# Side-chain choices in a minibinder against sigma-70 region 2

The surface this minibinder covers is a run of helices and connecting loops, where hydrophobic and aromatic side chains lie among charged ones. It belongs to the target, sigma-70 region 2 from Eubacteriales. All structures and outcomes here are model predictions, untested by experiment.

Target sequence: MDDDKIVELFWQRAESAIRETEKKYTRYIKYIAYRILGNHEDAEECENDVYLKTWNSIPPNRPNVLPAFLAKITRNLALDKYDKLKAKKRGAGQVDIVLEELSDCIPDPDSVSDLADEFALSKAISEFLHTLPEQTCNVFVRRYWYMSTNREIASLYHISETNVGSILHRTRILLKDYLEKEGFTI

Starting binder sequence: MTREELFEYLGLTEEEAEAFLTGEGTDEIRVKLVELLQKTDDEEIRRFIRFFYIMLSISKFVYNR

Predicted structure:
């Protein structure tokens, strides 16, 4: 179908406009999206968003060169999706969440400023962990070393997520108190 | 962020990251992080280094159990 006819189908609000666009341009759109997103699953999702965006943009747009119009929409949506995926990967990992949970247990830089201070901290934490009941210690290690989620820990040890949260909360308070008694400034 | 991404963010080599995960050769990592902590005013980097100290300490506990 000629591009002018496809654009007119969009203006007529005929859903066949989407089918005709896909029939003619699916490989072109996927290629552009794939070049930015790096995998076929994300490129296919992006392609679907392109058709929806085109439907909502024509009207009032009446593109003279339909493939150029589609390419612009595809790049913008793919770059937006790429930026969201990149931000999610950096911020959605367990490191940031675990770091925030431990923020009240993290020694002041003045308390751990050289290698001797680091060895003293390591020894203190090891001694602390040896004082814990076995399940408490296992939950703490699973959370902060293996970075398992509270849900995964709950499933592994057959306890509730709420119980996991309570164990971790109490243990962080105990760790803070222990490190302060050992001379660290928290 | 994944643990591998944290290692890269802190400037650890692939060999150092693998040594950390197996409990071997961690002293070199500790020296590197102490040096980085002394050089940086970036509070986010300082938070990550202090967190990494806790992880190294737990690693020592895990592998000496």
């Amino acid at each position: 179908m000629d591009d002018d006819k496809i654009v007119e189908l969009f203006w007529q609000r005929a859903e066949s406009a989407i089918r005709e666009t896909e029939k003619k341009y699916t490989r072109y759109i996927k290629y552009i999206a794939y070049r930015i997103l790096g995998n076929h699953e994300d490129a296919e999702e992006c392609e679907n968003d392109v058709y929806l965006k085109t439907w909502n943009s024509i009207p009032p747009n009446r593109p003279n060169v339909l493939p150029a119009f589609l390419a612009k929409i595809t790049r913008n949506l793919a770059l937006d999706k790429y930026d969201k995926l990149k931000a999610k990967k950096r911020g959605a990992g367990q490191v940031d969440i675990v770091l925030e949970e431990l923020s009240d247990c993290i020694p002041d830089p003045d308390s751990v400023s050289d290698l001797a201070d680091e060895f003293a901290l390591s020894k203190a934490i090891s001694e602390f962990l040896h004082t814990l009941p076995e399940q408490t210690c296992n939950v703490f290690v699973r959370r902060y070393w293996y970075m398992s989620t509270n849900r995964e820990i709950a499933s592994l040890y057959h306890i509730s997520e709420t119980n996991v949260g309570s164990i971790l909360h109490r243990t962080r308070i105990l760790l803070k108190d222990y490190l302060e008694k050992e001379g660290f400034t928290i | 962020m994944t643990r591998e991404e944290l290692f890269e963010y802190l400037g650890l080599t692939e060999e150092e990251a693998e040594a950390f995960l197996t409990g071997e050769g961690t002293d070199e990592i500790r020296v590197k992080l102490v040096e980085l902590l002394q050089k940086t005013d970036d509070e986010e980097i300082r938070r990550f280094i202090r967190f990494f100290y806790i992880m190294l300490s737990i690693s020592k506990f895990v592998y000496n159990r």

The binder's fourth helix supplies most of the initial interface. Each candidate makes substitutions in the binder and is compared with the working design, the best one so far.

## Candidate 1

Problem: Does Phe61 to Ser compromise recognition of the target?

Solution: Yes, predicted recognition is compromised. Late in helix 4, Phe61 rests against the target's Leu129, His130, Cys137 and Val141. With serine, no reliable binding arrangement emerges, probably because a small polar group leaves this largely hydrophobic patch uncovered. Phe61 stays.

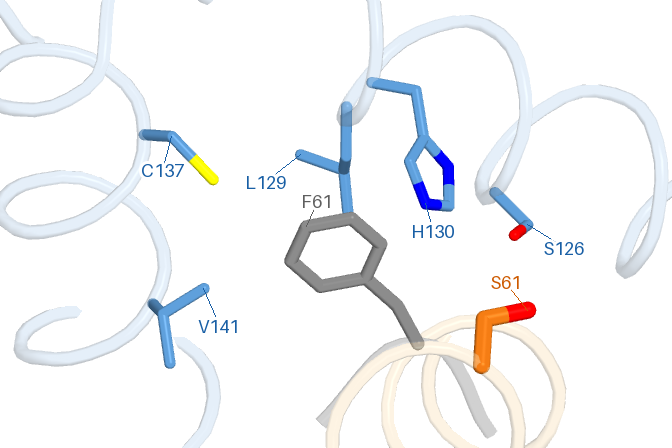
Phe61 to Ser, overlaid on the earlier pose near target Leu129, His130, Cys137 and Val141, with the old side chain gray, the new orange and target residues blue. Throughout, dashed lines are the polar contacts of just the one model drawn; the text counts only contacts that most of the models share.

## Candidate 2

Problem: Is the variant with Phe48 to Met and Lys60 to Leu going to bind the target worse?

Solution: No, about equally, by prediction. In helix 4, methionine keeps phenylalanine's hydrophobic contact with target Leu99, and leucine leans on target Ser122, which lysine only grazed. Binder Arg65 loses its hydrogen bond to target Asn138. Neither substitution is kept.

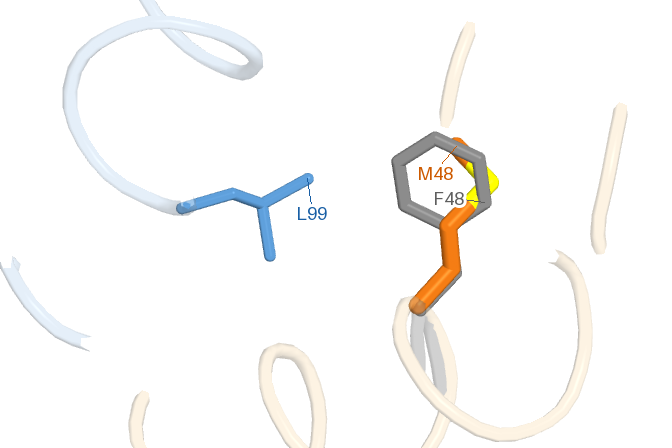
Phe48 to Met beside target Leu99, with the old binder overlaid on the new pose.

## Candidate 3

Problem: Would Val34 to Thr likely compromise the binder's hold on the target?

Solution: Unlikely; the predicted hold stays about the same. This helix 3 position touches the target's Asp114 and Leu115 either way, perhaps because threonine has nearly valine's shape. Binder Thr2 gains contact with target Gly91, while binder Arg30 leaves target Phe119. Val34 stays.

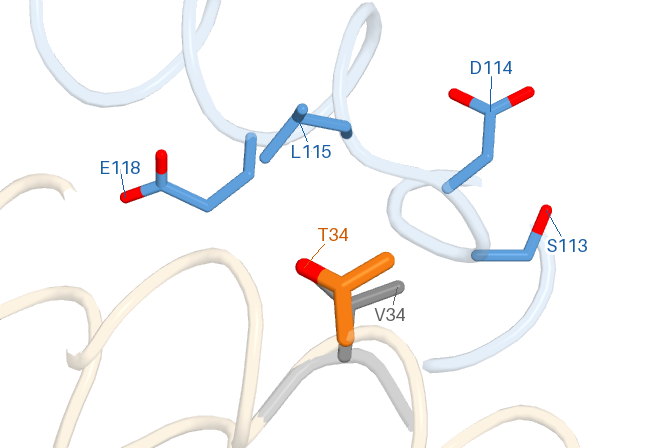
Val34 to Thr near target Asp114 and Leu115.

## Candidate 4

Problem: Could Arg46 to Val with Phe61 to Leu weaken the interaction?

Solution: Yes, it is predicted to weaken greatly. In helix 4, Arg46 lies against target Pro109 and Phe61 covers the patch around target Leu129. The variant has no dependable placement. Both shorter side chains may give up useful packing, but their effects cannot be separated. Both are dropped.

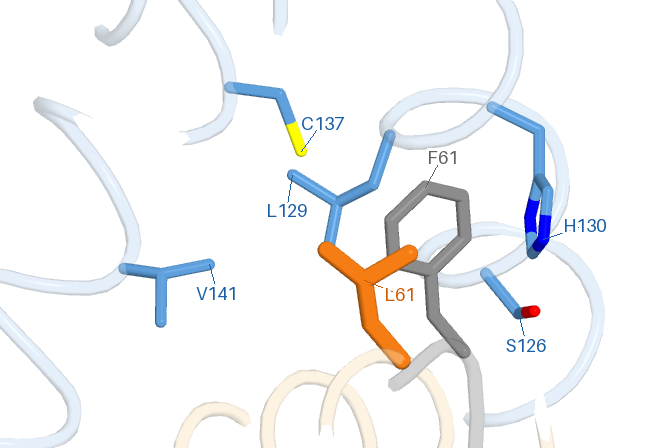
Phe61 to Leu near target Leu129, His130, Cys137 and Val141.

## Candidate 5

Problem: Does Phe61 to Ala compromise recognition?

Solution: Yes, computed recognition suffers. The ring's contacts around target Leu129 and Val141 give way to an uncertain pose. Since nonpolar alanine falls short as serine does, lost bulk is a likelier cause than added polarity. Phe61 stays.

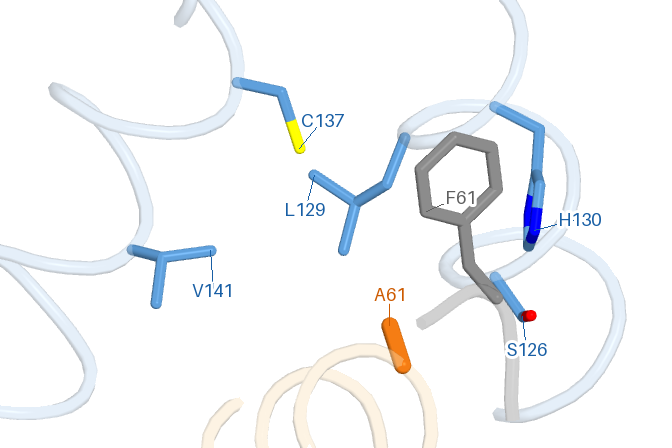
Phe61 to Ala near target Leu129, His130, Cys137 and Val141.

## Candidate 6

Problem: Is the Tyr63 to Phe variant going to bind worse?

Solution: No, it is predicted to bind better. At the end of helix 4, tyrosine merely brushes target Trp145, whereas phenylalanine settles against it. Removing the hydroxyl plausibly lets the rings associate more closely. Although binder Arg30 loses contact with target Phe119, this becomes the working design.

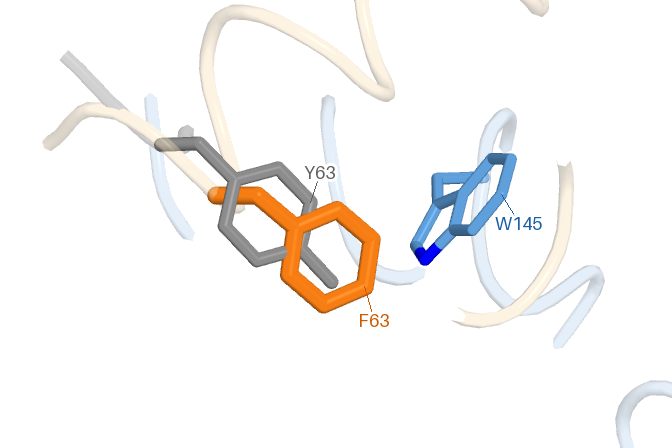
Tyr63 to Phe beside target Trp145.

## Candidate 7

Problem: Would Met1 to Gln with Ser57 to Asp likely compromise the binder's hold?

Solution: Yes, the modelled hold is far weaker. Met1, in the opening loop, touches target Val95 and hydrogen-bonds through its backbone to target Asp96. Ser57, in helix 4, sits against target Ser122 and Ile125. The variant finds no convincing pose. Losing a hydrophobic contact, burying a charge, or both could be responsible. Neither substitution is kept.

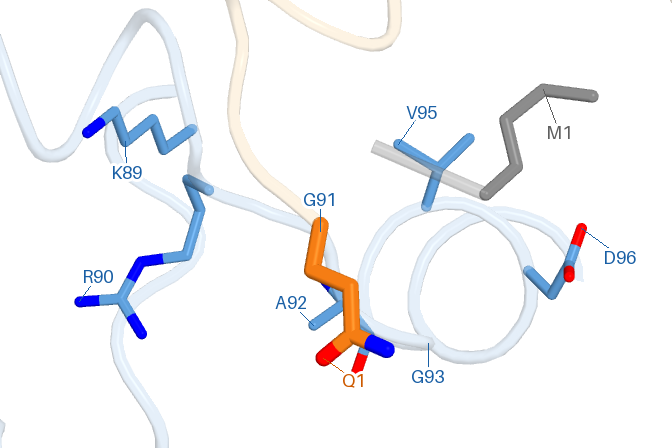
Met1 to Gln, overlaid on the earlier pose near target Val95 and Asp96.

## Candidate 8

Problem: Could Glu43 to His weaken the interaction?

Solution: Yes, the prediction is a weaker interaction. Neither side chain at this helix 4 position touches the target consistently, and binder Arg30 even regains target Phe119. The contacts do not explain the result. Glu43 stays.

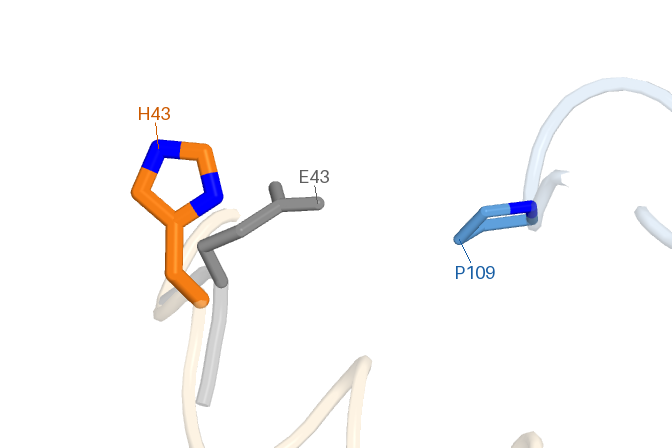
Glu43 to His, shown with target Pro109.

## Candidate 9

Problem: Does Phe48 to Tyr with Ile54 to Phe compromise recognition?

Solution: No, predicted recognition improves. In helix 4, Tyr48 retains target Leu99, adds Val95 and hydrogen-bonds to Asp96. Phe54 keeps isoleucine's contacts with target Ile106 and Ile125 and also reaches Leu102, Phe140, Tyr144 and Leu175, apparently filling a hydrophobic pocket more fully. Binder Tyr53 loses target Leu121, and binder Ile58 and Val62 lose target Val141. Either substitution could supply the gain, and both enter the working design.

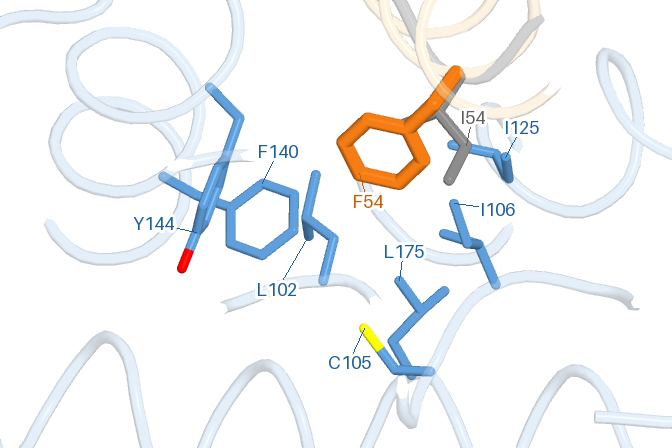
Ile54 to Phe among target Leu102, Ile106, Ile125, Phe140, Tyr144 and Leu175.

## Candidate 10

Problem: Is the variant with Leu21 to Met and Val62 to Ile going to bind worse?

Solution: No, predicted binding is about equal. In helix 2, Met21 keeps target Lys88 and adds Ala87 and Trp145. In helix 4, Ile62 keeps target Trp145 and gains Val141, but loses Tyr146 and Lys84, including a backbone hydrogen bond to the latter. The exchanges may cancel. Neither substitution is kept.

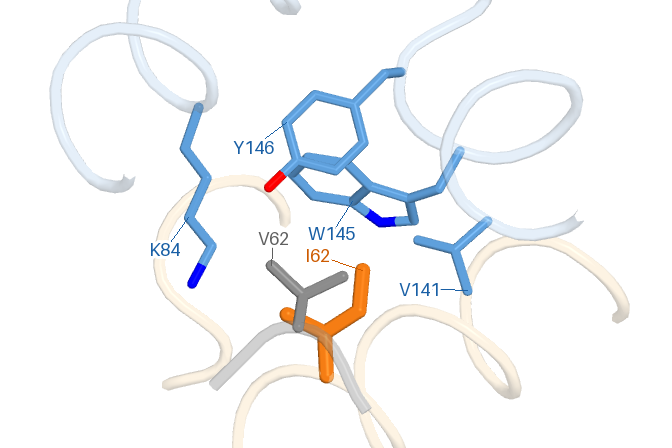
Val62 to Ile near target Lys84, Val141, Trp145 and Tyr146.

## Candidate 11

Problem: Would Ser57 to Arg likely compromise the binder's hold?

Solution: Yes, the computed hold loosens. Arginine retains target Ser122 and Ile125, adds Leu121 and forms a salt bridge with Glu118, while binder Met1 loses its hydrogen bond to target Asp96. Accommodating a long, charged side chain here may cost more than the bridge returns. Ser57 stays.

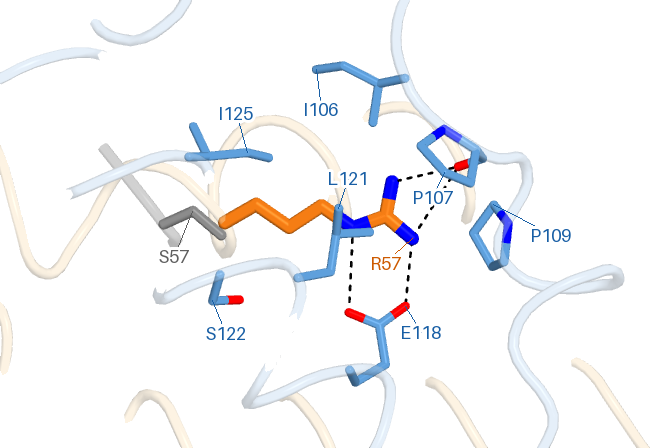
Ser57 to Arg near target Glu118, Leu121, Ser122 and Ile125.

## Candidate 12

Problem: Could Ser57 to Lys weaken the interaction?

Solution: Yes, it is expected to weaken. Like arginine, lysine adds target Leu121 and a salt bridge to Glu118. Despite some gains elsewhere, binder Met1 loses its bond to target Asp96, and binder Val31 and Val34 lose target Leu115 and Asp114, respectively. Crowding may disturb the wider fit. Ser57 stays.

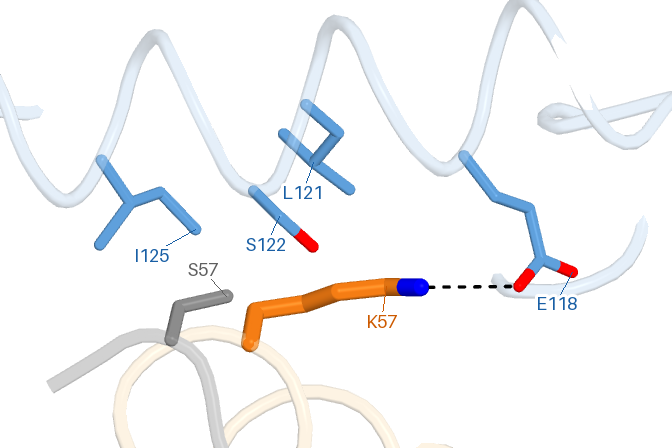
Ser57 to Lys near target Glu118, Leu121, Ser122 and Ile125.

## Candidate 13

Problem: Does Thr22 to Lys with Met55 to Leu compromise recognition?

Solution: No, modelled recognition improves. Position 22, in helix 2, has no lasting target contact before or after. In helix 4, Leu55 keeps target Met147 and adds Trp145, a natural partner for a branched hydrophobic group. Binder Tyr48 also nestles against target Asp96. Leucine offers the more visible explanation, but its effect is not isolated. Both substitutions join the working design.

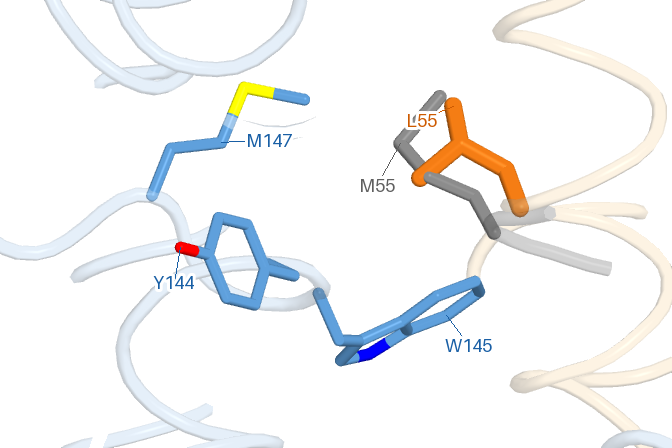
Met55 to Leu near target Tyr144, Trp145 and Met147.

## Candidate 14

Problem: Is the Arg50 to Leu variant going to bind worse?

Solution: No, about equally, in the model. From helix 4, arginine hydrogen-bonds to the backbone of target Ser103, Ile106 and Pro107. Leucine gives up those bonds, keeps contact with target Ile106 and Pro109, and adds Val112. Hydrophobic packing may compensate for the lost bonds. Arg50 stays.

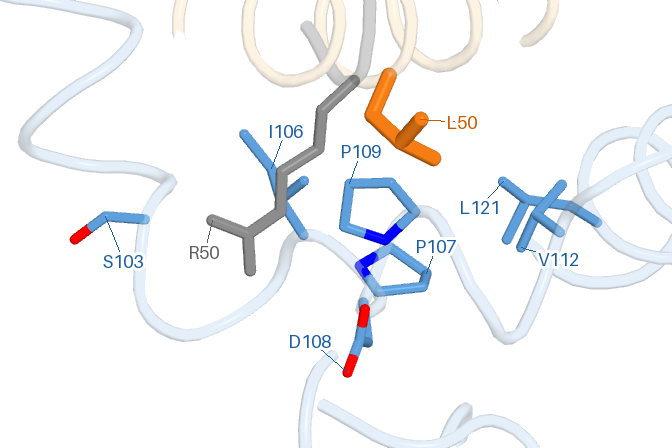
Arg50 to Leu near target Ser103, Ile106, Pro107, Pro109 and Val112.

## Candidate 15

Problem: Would Tyr53 to Leu likely compromise the binder's hold?

Solution: Unlikely; the hold is predicted to tighten. The smaller helix 4 side chain keeps target Glu118 but loses Val112. Target Glu118 now touches binder Val34 and forms its salt bridge with binder Arg50 instead of Arg30, and binder Ser57 hydrogen-bonds to target Ser122. Although binder Arg47 loses target Leu99 and binder Phe54 loses target Tyr144, removing the ring may let its neighbours fit better. This becomes the working design.

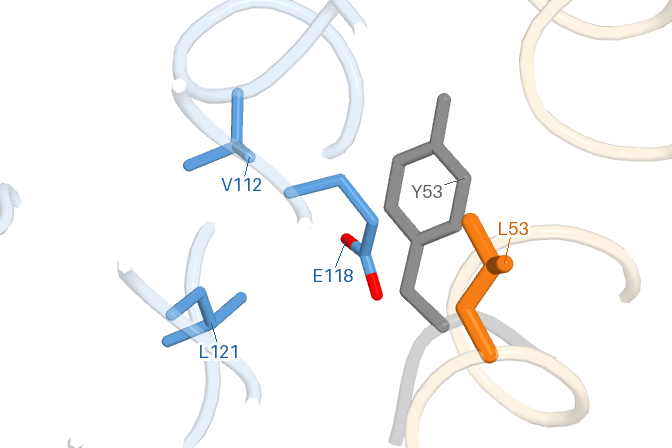
Tyr53 to Leu near target Val112, Glu118 and Leu121.

## Candidate 16

Problem: Could Ser57 to Lys, now alongside Leu53, weaken the interaction?

Solution: Yes, the predicted weakening is large. Lysine again reaches target Glu118 and Leu121, but sacrifices serine's hydrogen bond to target Ser122. The binder shifts: its Ser59 meets target Trp145, while its Arg30 loses target Glu118, Phe119 and Ser122. The site still seems to suit a small, neutral residue. Ser57 stays.

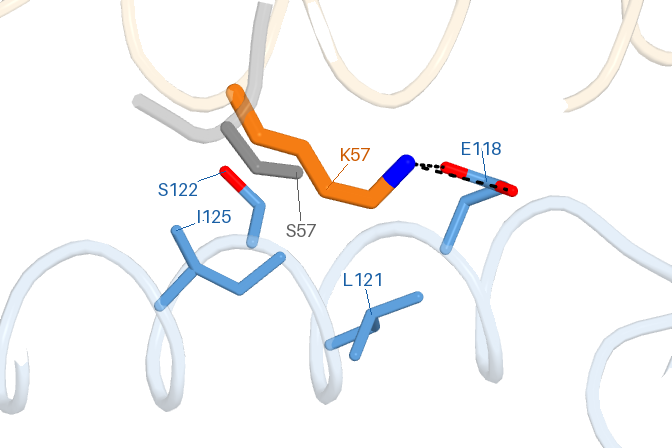
Ser57 to Lys near target Glu118, Leu121, Ser122 and Ile125.

## What this target wants from a binder

The best design is candidate 15, carrying Thr22 to Lys, Phe48 to Tyr, Tyr53 to Leu, Ile54 to Phe, Met55 to Leu and Tyr63 to Phe. Its interface is modelled with confidence, and it is predicted to bind far better than the start.

Final binder sequence: MTREELFEYLGLTEEEAEAFLKGEGTDEIRVKLVELLQKTDDEEIRRYIRFFLFLLSISKFVFNR

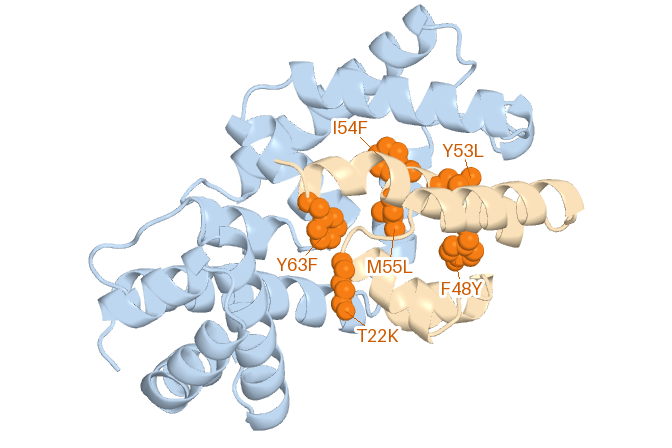
The final complex, with the target pale blue, the binder pale orange and side chains that differ from the start as orange spheres.

The predictions favor a largely hydrophobic face on helix 4. Binder Phe61 covers the target's Leu129 patch, Phe63 meets target Trp145, and Phe51 and Ile58 provide further packing. Binder Phe54, in the pocket by target Ile106 and Phe140, and Tyr48, bonding to target Asp96, are favored as a pair. So are Leu55, beside target Met147, and Lys22.

Near target Glu118 and Ser122, the predictions favor restraint: leucine over tyrosine at binder position 53, and small, neutral serine at 57. Positions 34 and 50 are more forgiving, accepting threonine and leucine with little predicted change.

The predictions argue against small side chains at 61, histidine at 43, and long, positive side chains at 57, even when they form a salt bridge. Leucine at 61 and aspartate at 57 also look risky, though each is tried only alongside another substitution.